# Reshaping an antibody against a YcfA family protein

The surface covered by this antibody Fv, on a YcfA family protein, brought together the face of a helix, hydrophobic side chains from neighboring strands, and loops bearing both positive and negative charges. None of the binders described here was made or assayed, and their structures and binding effects are all predictions.

Target: MKKISPTDWKTQVRIFEKAGCTFIRQSGDHLIFHHPSAKRAVVIPRYDEVPVTIILNNMKTIGMTREDYLRQIHE

Starting antibody: VH: QVQLVQSGAEVKKPGSSVKVSCKASGYTLTDHDIHWVRQAPGQGLEWIGVIDVEYNWRAYNQKFKGRATITADKSTSTAYMELSSLRSEDTAVYYCARIRDYDGEQGEDLDVWGQGTLVTVSS VL: QIQLTQSPSSLSASVGDRVTITCSASSSRRYMYWYQQKPGKAPKAWIYKTSNLDSGVPSRFSGSGSGTDYTLTISSLQPEDFATYYCQQSKNTRFTFGGGTKVEIK

The two are predicted to dock like this:
């Protein structure tokens, strides 16, 4: 019974960089990342609390499973 | 020791621009966001904006958006704040300050401040 | 954007007095931060995460509060406590400051 919950933006950056994302640029309040396996950008808003919907969209973009994500968040 | 050392006082005419520098020493500039705060004579503290030097990410107080530009130069460990279209109301002491770090987690307050730079705008 | 209202804007008190400064936020915050500033000097971090005294801050200072209401208290005012005190909050990396409370010796 593991749920994906909101985190701060720095936690998201750590997880997605470890998964192979590379920072590209800022767009508004967002940090834009590239992943070699993805056809679209990974987008992380610089928020104290990043919504789960954004987390799930970014996971889908790079092909990260729920199991992989939960393992990274607990490392 | 950790320090932020700012450029010297400036006297400017209305309509001109000023660029204040903030040189960091005793730590790596990319490890802490740099905030800019000003204080008009006899007045309180007013937040101008911030730069995340690692990602070159910036945010500004809406009051200054379009006039303030915050930048950093990693090679010289120096942050900058430029304010354009100066008016007499911009007369203030301008401070740079760095965000606190809690064992790799970014804090929410400013633990080290520069000495301040007086900018006087007079016609 | 979060607005912080400090009260009072100024006060006069005698050495030995208990002084309480309030900071009211326009919406709930998890933490509040406080700075001390003496004339002609940069602000100093004073209280962080609502109640933690920064290094070198005397134990007569305390901070408390939650939600929208926060306080800084000096249990027994000393001559060196003459200063202006500012509260500050952070939301999504953006700061706002209270208007300040100037503490003067009567």
């Amino acid at each position: 019974m593991k749920k994906i919950s909101p985190t701060d933006w720095k936690t998201q950056v750590r997880i997605f960089e470890k998964a192979g994302c590379t920072f590209i640029r800022q767009s508004g309040d967002h940090l834009i990342f590239h992943h070699p396996s993805a056809k679209r950008a990974v987008v992380i808003p610089r928020y104290d609390e990043v919504p789960v919907t954004i987390i799930l969209n970014n996971m889908k973009t790079i092909g990260m499973t729920r199991e992989d994500y939960l393992r990274q968040i607990h490392e | 020791q950790v320090q932020l050392v700012q450029s010297g006082a400036e006297v400017k005419k209305p309509g001109s621009s000023v660029k204040v520098s903030c040189k960091a020493s005793g730590y790596t500039l990319t490890d802490h966001d740099i905030h800019w705060v000003r204080q008009a004579p006899g007045q309180g503290l007013e937040w101008i904006g911030v730069i995340d030097v690692e990602y070159n990410w910036r945010a500004y107080n809406q009051k200054f958006k379009g006039r303030a530009t915050i930048t950093a130069d990693k090679s010289t460990s120096t942050a900058y704040m430029e304010l354009s279209s100066l008016r007499s109301e911009d007369t203030a002491v301008y401070y740079c300050a760095r965000i606190r770090d809690y064992d790799g987690e970014q804090g929410e307050d400013l633990d080290v401040w520069g000495q301040g730079t007086l900018v006087t705008v007079s016609s | 954007q979060i607005q912080l209202t400090q009260s009072p804007s100024s006060l006069s008190a005698s050495v030995g007095d208990r002084v309480t400064i309030t900071c009211s936020a326009s919406s709930s915050r998890r933490y509040m931060y406080w700075y001390q500033q003496k004339p002609g000097k940069a602000p100093k971090a004073w209280i962080y995460k609502t109640s933690n005294l920064d290094s070198g801050v005397p134990s007569r200072f305390s901070g408390s509060g939650s939600g929208t209401d926060y306080t800084l208290t000096i249990s027994s005012l000393q001559p060196e406590d003459f200063a202006t005190y500012y509260c500050q909050q952070s939301k999504n990396t953006r700061f706002t400051f209270g208007g300040g409370t100037k503490v003067e010796i009567k």

H: and L: mark the antibody's heavy and light chains, and residues without a prefix belong to the target. Numbering is sequential along each chain.

At the start, H:D33, H:D52, H:W57 and L:T93 surrounded the target's R46. H:Y55 lay against F23 and L31, L:N92 met Y47 and D48, and L:R94 formed a salt bridge with D29. Each variant was built from, and compared with, the best design so far, called the parent.

## 1. H:D52M and H:W57Y

With H:D52M and H:W57Y, both in CDR-H2, predicted affinity decreased sharply. In the parent, H:D52 formed a salt bridge with R46, while H:W57 rested against Q26, D29, L31 and R46. The variant could not be placed reliably on the target. Losing the charge pair was a plausible cause, although the smaller ring may have contributed.

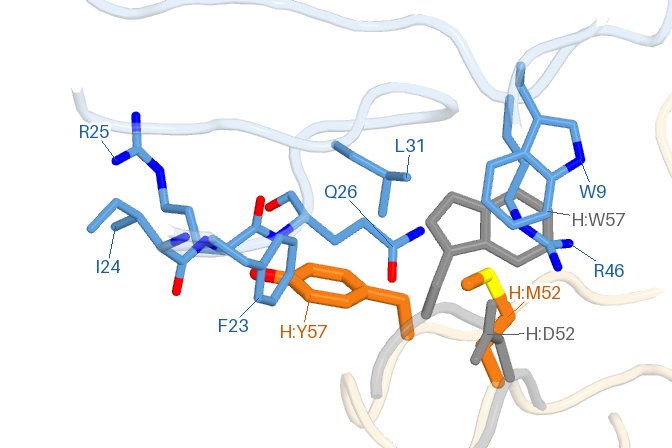
H:D52M and H:W57Y are laid onto the parent's pose near Q26, L31 and R46, with old side chains gray, new ones orange and target residues blue. Dashes in these pictures mark polar contacts in a single prediction; the discussion ignores those that don't recur across predictions.

## 2. H:Y55R and L:S90Y

Combining H:Y55R in CDR-H2 with L:S90Y in CDR-L3 was predicted to be very harmful. H:Y55 had hydrogen-bonded to E17 and packed against E17, F23 and L31, whereas L:S90 only grazed D48. No dependable pose emerged. Arginine could in principle pair with E17, but probably suited the hydrophobic patch poorly. The added bulk at L:90 could also have been responsible.

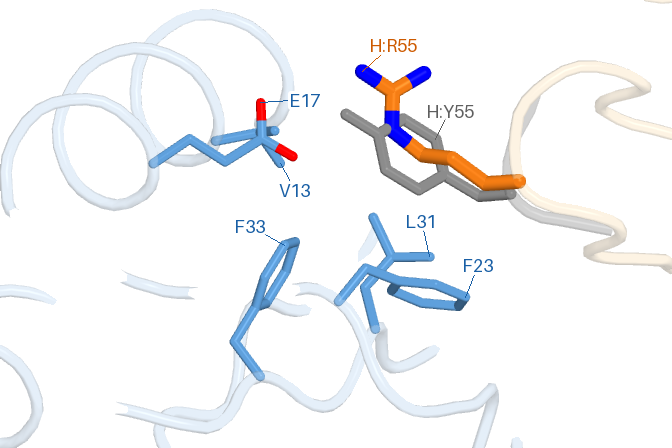
H:Y55R is overlaid on the parent's pose beside V13, E17, F23, L31 and F33.

## 3. H:N56L

The single CDR-H2 mutation H:N56L caused a large decrease in predicted affinity. The asparagine had scarcely touched Q26, and the variant's placement was uncertain, so contacts did not explain the loss. Asparagine accommodates turn geometries that leucine disfavors, and it may have shaped the loop between H:Y55 and H:W57.

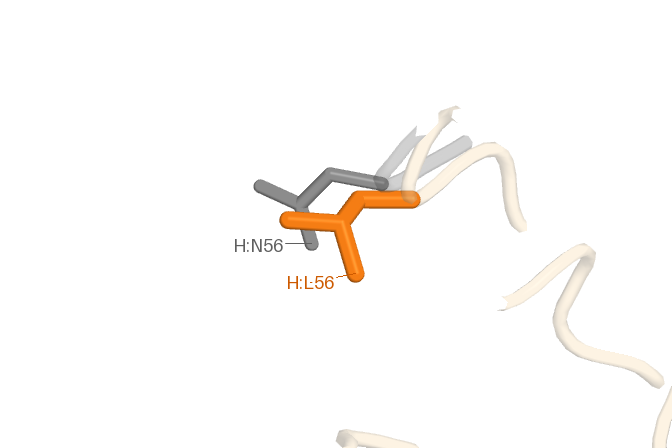
H:N56L is shown with no target residue close enough to draw.

## 4. H:W57Y and L:T93H

Predicted affinity decreased steeply when H:W57Y was paired with L:T93H in CDR-L3. Both original residues had contacted R46, the tryptophan by packing and the threonine through a hydrogen bond. The variant had no reliable binding geometry. A bulky histidine may have crowded R46, or tyrosine may have fitted poorly, but the pair left that unresolved.

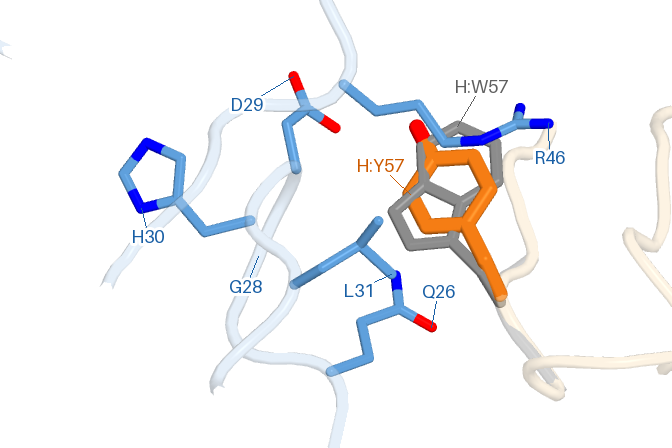
H:W57Y is placed on the parent's pose among Q26, D29, L31 and R46.

## 5. H:E108K

H:E108K, a charge reversal in CDR-H3, greatly increased predicted affinity. The glutamate had sat close to D48, putting two negative charges together. Lysine turned that likely repulsion into a salt bridge, and nearby H:Q106 gained packing and a hydrogen bond with W9. Relieving the charge conflict may have let the loop settle against the target. This variant became the parent.

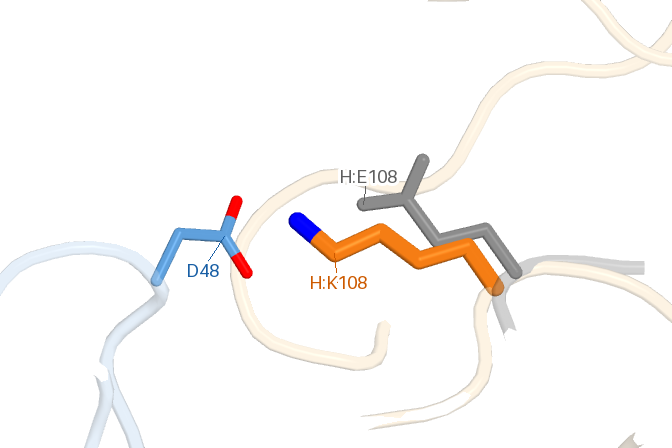
H:E108K is shown beside the target's D48.

## 6. H:N56K and L:N92Q

Together, H:N56K and the CDR-L3 mutation L:N92Q were predicted to be strongly harmful. H:N56 had only brushed Q26, but L:N92 had packed against Y47 and formed hydrogen bonds with D48 involving the backbone of each. The new contacts could not be assigned with confidence. Glutamine's extra methylene may have spoiled that close fit, though replacing H:N56 alone had already been costly with leucine.

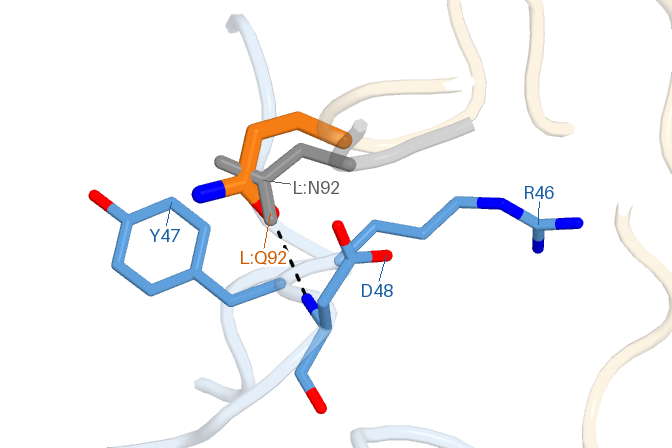
L:N92Q appears with R46, Y47 and D48.

## 7. H:E54R and H:D103G

With H:E54R in CDR-H2 and H:D103G in CDR-H3, predicted affinity increased. Neither position held a steady target contact before or after, so direct interactions offered no explanation. A more positive antibody may have suited a surface carrying D8, D29 and D48, or glycine may have relaxed the loop. Both mutations were carried forward, their separate contributions unknown.

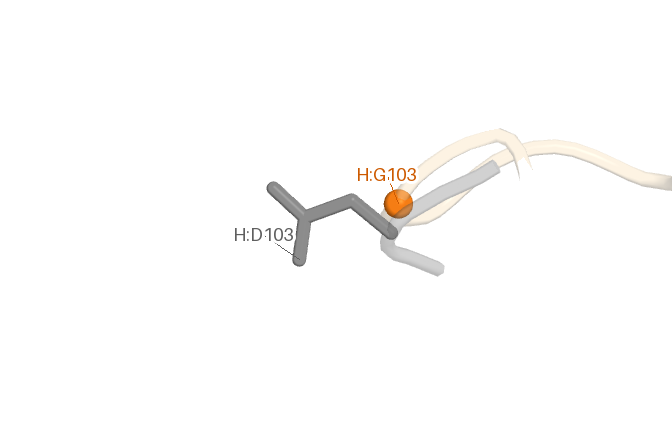
H:D103G is shown without target residues, none being near enough to include.

## 8. H:D52N and L:S90Q

The pair H:D52N and L:S90Q decreased predicted affinity severely. H:D52 had been salt-bridged to R46, while L:S90 made only glancing contact with D48, and the variant yielded no convincing complex. Asparagine keeps roughly the shape of aspartate without its charge, which suggested that R46 needed an acidic partner here. An effect of L:S90Q could not be excluded.

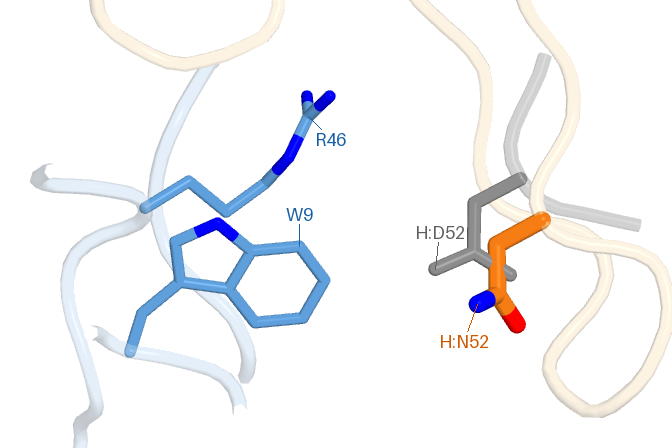
H:D52N is drawn with W9 and R46.

## 9. H:W57F and H:Q106A

H:W57F, together with H:Q106A in CDR-H3, was predicted to be harmless but brought no clear gain. Phenylalanine preserved the packing against Q26, D29, L31 and R46. Alanine lost the hydrogen bond to W9 but kept its packing there and the backbone hydrogen bond to D8. Elsewhere, H:Y55 reached F33 and the H:G103 backbone bonded to K10. A nonpolar aromatic ring seemed sufficient at H:57 in this setting. The parent was retained.

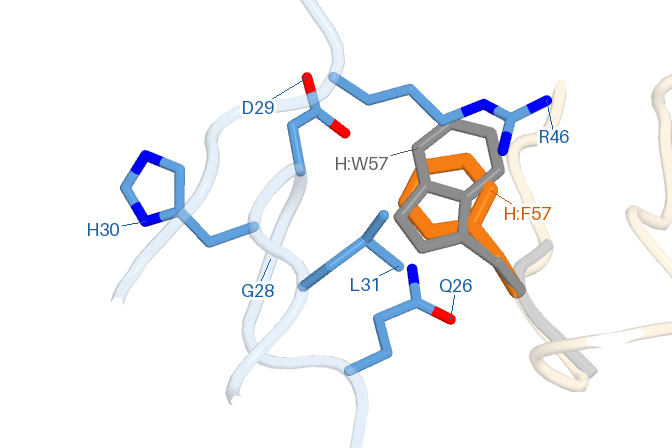
H:W57F is shown among Q26, G28, D29, H30, L31 and R46.

## 10. H:I34M and L:T93S

The combination of H:I34M in CDR-H1 and L:T93S was predicted to be helpful. Neither residue at H:34 made steady contact with the target, and serine kept threonine's hydrogen bond to R46.

The contact changes lay elsewhere. H:Y55 gained packing against W9 and F33, and H:W57 gave up its packing on Q26 while gaining a hydrogen bond to the G28 backbone. The backbone bond from H:R58 to Q26 disappeared, as did the salt bridge from H:K108 to D48. A subtle reseating of the antibody may have produced the benefit, which could not be assigned to either mutation alone. Both entered the parent.

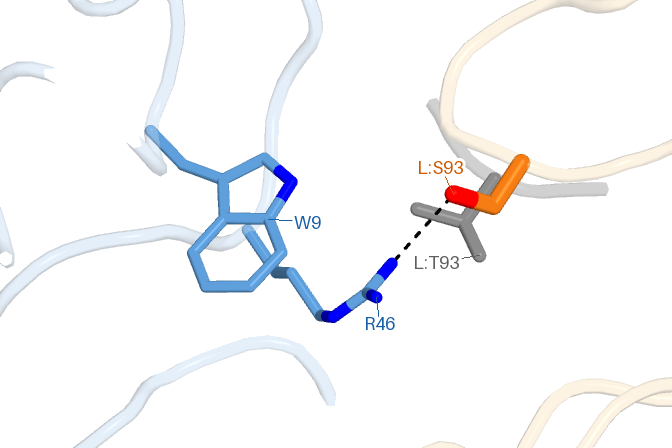
L:T93S appears alongside W9 and R46.

## 11. H:W57D and H:K108N

A large decrease in predicted affinity followed H:W57D and H:K108N. The tryptophan had hydrogen-bonded to D29 and the G28 backbone and packed against D29 and R46, while the lysine by now hardly reached D48. No trustworthy pose was found. Aspartate removed the aromatic surface and would have put a negative charge near D29, making it the likelier cause, though it was not tried alone.

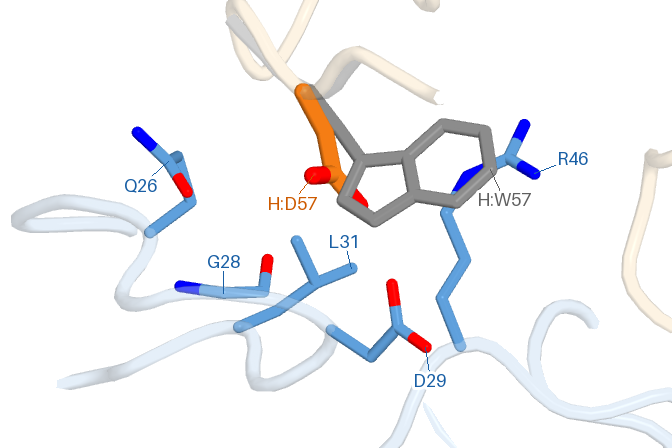
H:W57D is superimposed on the parent's pose near G28, D29 and R46.

## 12. H:D33P and H:G104L

H:D33P in CDR-H1 and H:G104L in CDR-H3 were jointly predicted to be very harmful. Proline lost the aspartate's salt bridge to R46, and H:Q106 also lost its hydrogen bond to that arginine. Where glycine had skimmed K10 and T11, leucine packed against R14, and K10 gained a salt bridge with H:D101 and a backbone bond from H:G103. These additions apparently could not offset the losses at R46, although either mutation might also have strained its loop.

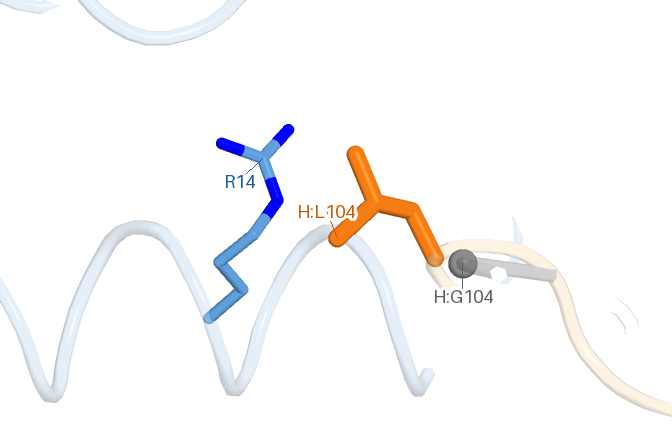
H:G104L is shown next to R14.

## 13. H:W57H and H:G104Q

Introducing H:W57H with H:G104Q decreased predicted affinity substantially. Histidine still bonded to D29 and lay against R46, but lost the G28 hydrogen bond and the packing on D29. Glutamine reached R14, and the H:G103 backbone bonded to K10, while H:Q106 lost its contacts with K10 and R46. The smaller ring, the loss of a flexible glycine, or both could have accounted for the result.

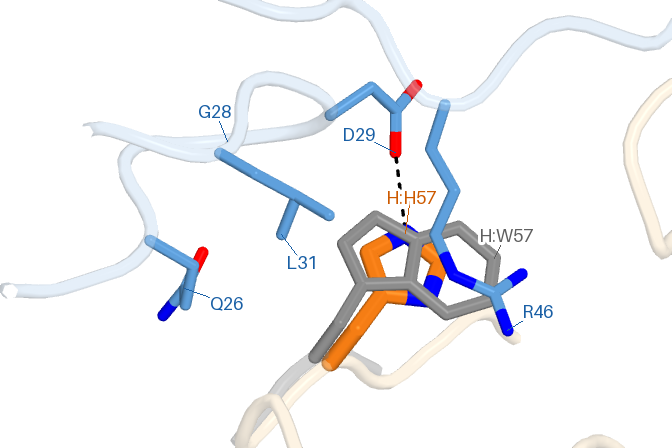
H:W57H is drawn with Q26, G28, D29, L31 and R46.

## 14. H:Q106A

On its own, H:Q106A left predicted affinity essentially unchanged. Alanine gave up the hydrogen bonds to W9 and R46 and the packing on K10, but retained the backbone bond to D8 and the packing on W9. The salt bridge between H:K108 and D48 returned. Either the glutamine's extra contacts contributed little, or the restored charge pair compensated for them. The parent kept its glutamine.

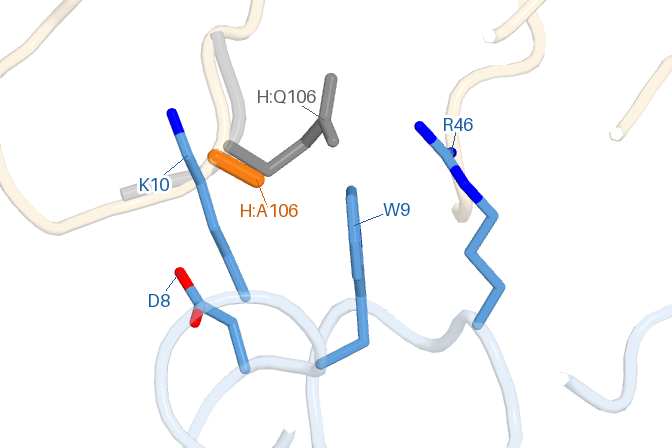
H:Q106A appears with D8, W9, K10 and R46.

## 15. H:D52R

The charge reversal H:D52R was predicted to be highly harmful. Aspartate had both packed against R46 and paired with its charge, and the variant could not be positioned with confidence. A long, positive side chain would probably have repelled and crowded R46. This agreed with the methionine and asparagine variants, which also lacked the acid.

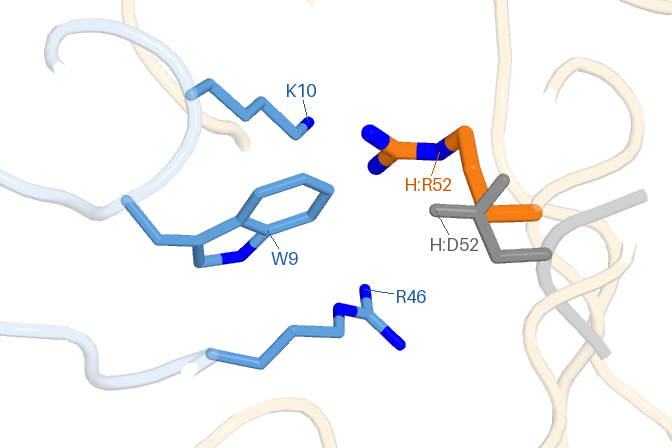
H:D52R is shown with W9, K10 and R46.

## 16. H:W57H

With H:W57H alone, predicted affinity decreased sharply. Histidine packed against Q26 and R46 and hydrogen-bonded to D29 and R46, but lacked tryptophan's bond to G28 and its packing on D29. H:Y55 lost F33, and both H:Q106 and L:S93 lost their bonds to R46. New packing between H:Q106 and D8 and a restored salt bridge from H:K108 to D48 did not compensate. Since phenylalanine had been tolerated, histidine was probably too small or too polar for this site. The mutation was not kept.

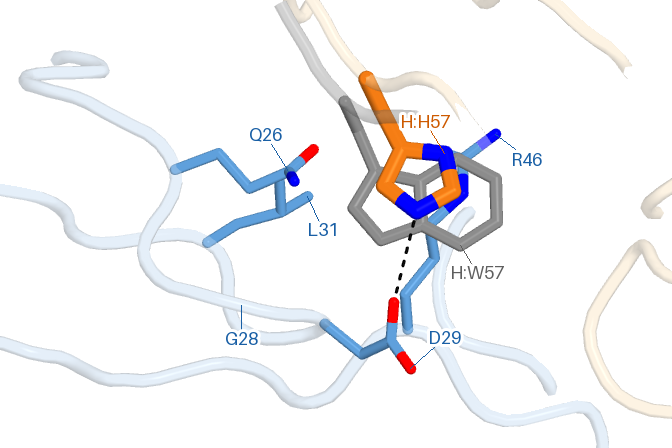
H:W57H is seen among Q26, G28, D29, L31 and R46.

## What this target wanted from a binder

The best design overall was variant 10, carrying H:I34M, H:E54R, H:D103G, H:E108K and L:T93S. Its interface was modeled with confidence, and its predicted affinity was far above that of the starting antibody.

Final antibody: VH: QVQLVQSGAEVKKPGSSVKVSCKASGYTLTDHDMHWVRQAPGQGLEWIGVIDVRYNWRAYNQKFKGRATITADKSTSTAYMELSSLRSEDTAVYYCARIRDYGGEQGKDLDVWGQGTLVTVSS VL: QIQLTQSPSSLSASVGDRVTITCSASSSRRYMYWYQQKPGKAPKAWIYKTSNLDSGVPSRFSGSGSGTDYTLTISSLQPEDFATYYCQQSKNSRFTFGGGTKVEIK

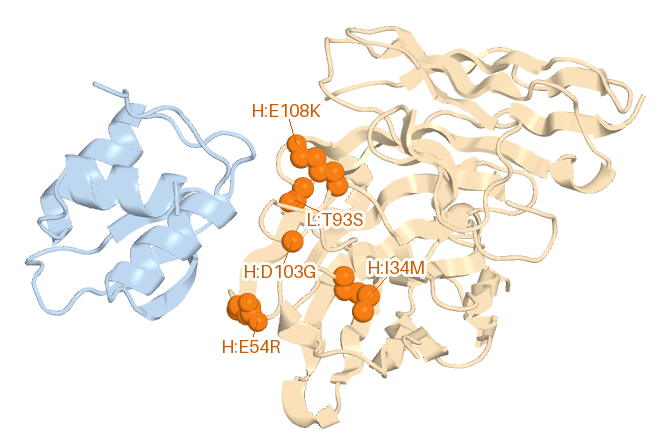
The whole final complex is shown with the target pale blue, the antibody pale orange and the side chains that differ from the start as orange spheres.

The predictions favored a pocket built around the target's R46, with acids at H:33 and H:52, a small hydroxyl side chain at L:93, and a largely nonpolar aromatic ring at H:57. Tryptophan served there, as did phenylalanine in its one variant. Histidine did not, and tyrosine and aspartate appeared only in unfavorable pairs.

Around that pocket, the favored design kept H:Y55 against W9, V13, F23, L31 and F33, with a hydrogen bond to E17. L:N92 held Y47 and D48, and L:R94 paired with D29. H:106 accepted glutamine or alanine, both of which preserved the backbone bond to D8 and the packing on W9.

The predictions also favored lysine over glutamate at H:108. Avoiding an acid near D48 seemed to matter more than the salt bridge, which the best design lacked. They argued against removing the acids that faced R46 and against replacing H:N56, despite its slight contact. With less certainty, because those mutations came only in pairs, they also disfavored larger side chains at H:104, L:90, L:92 and L:93.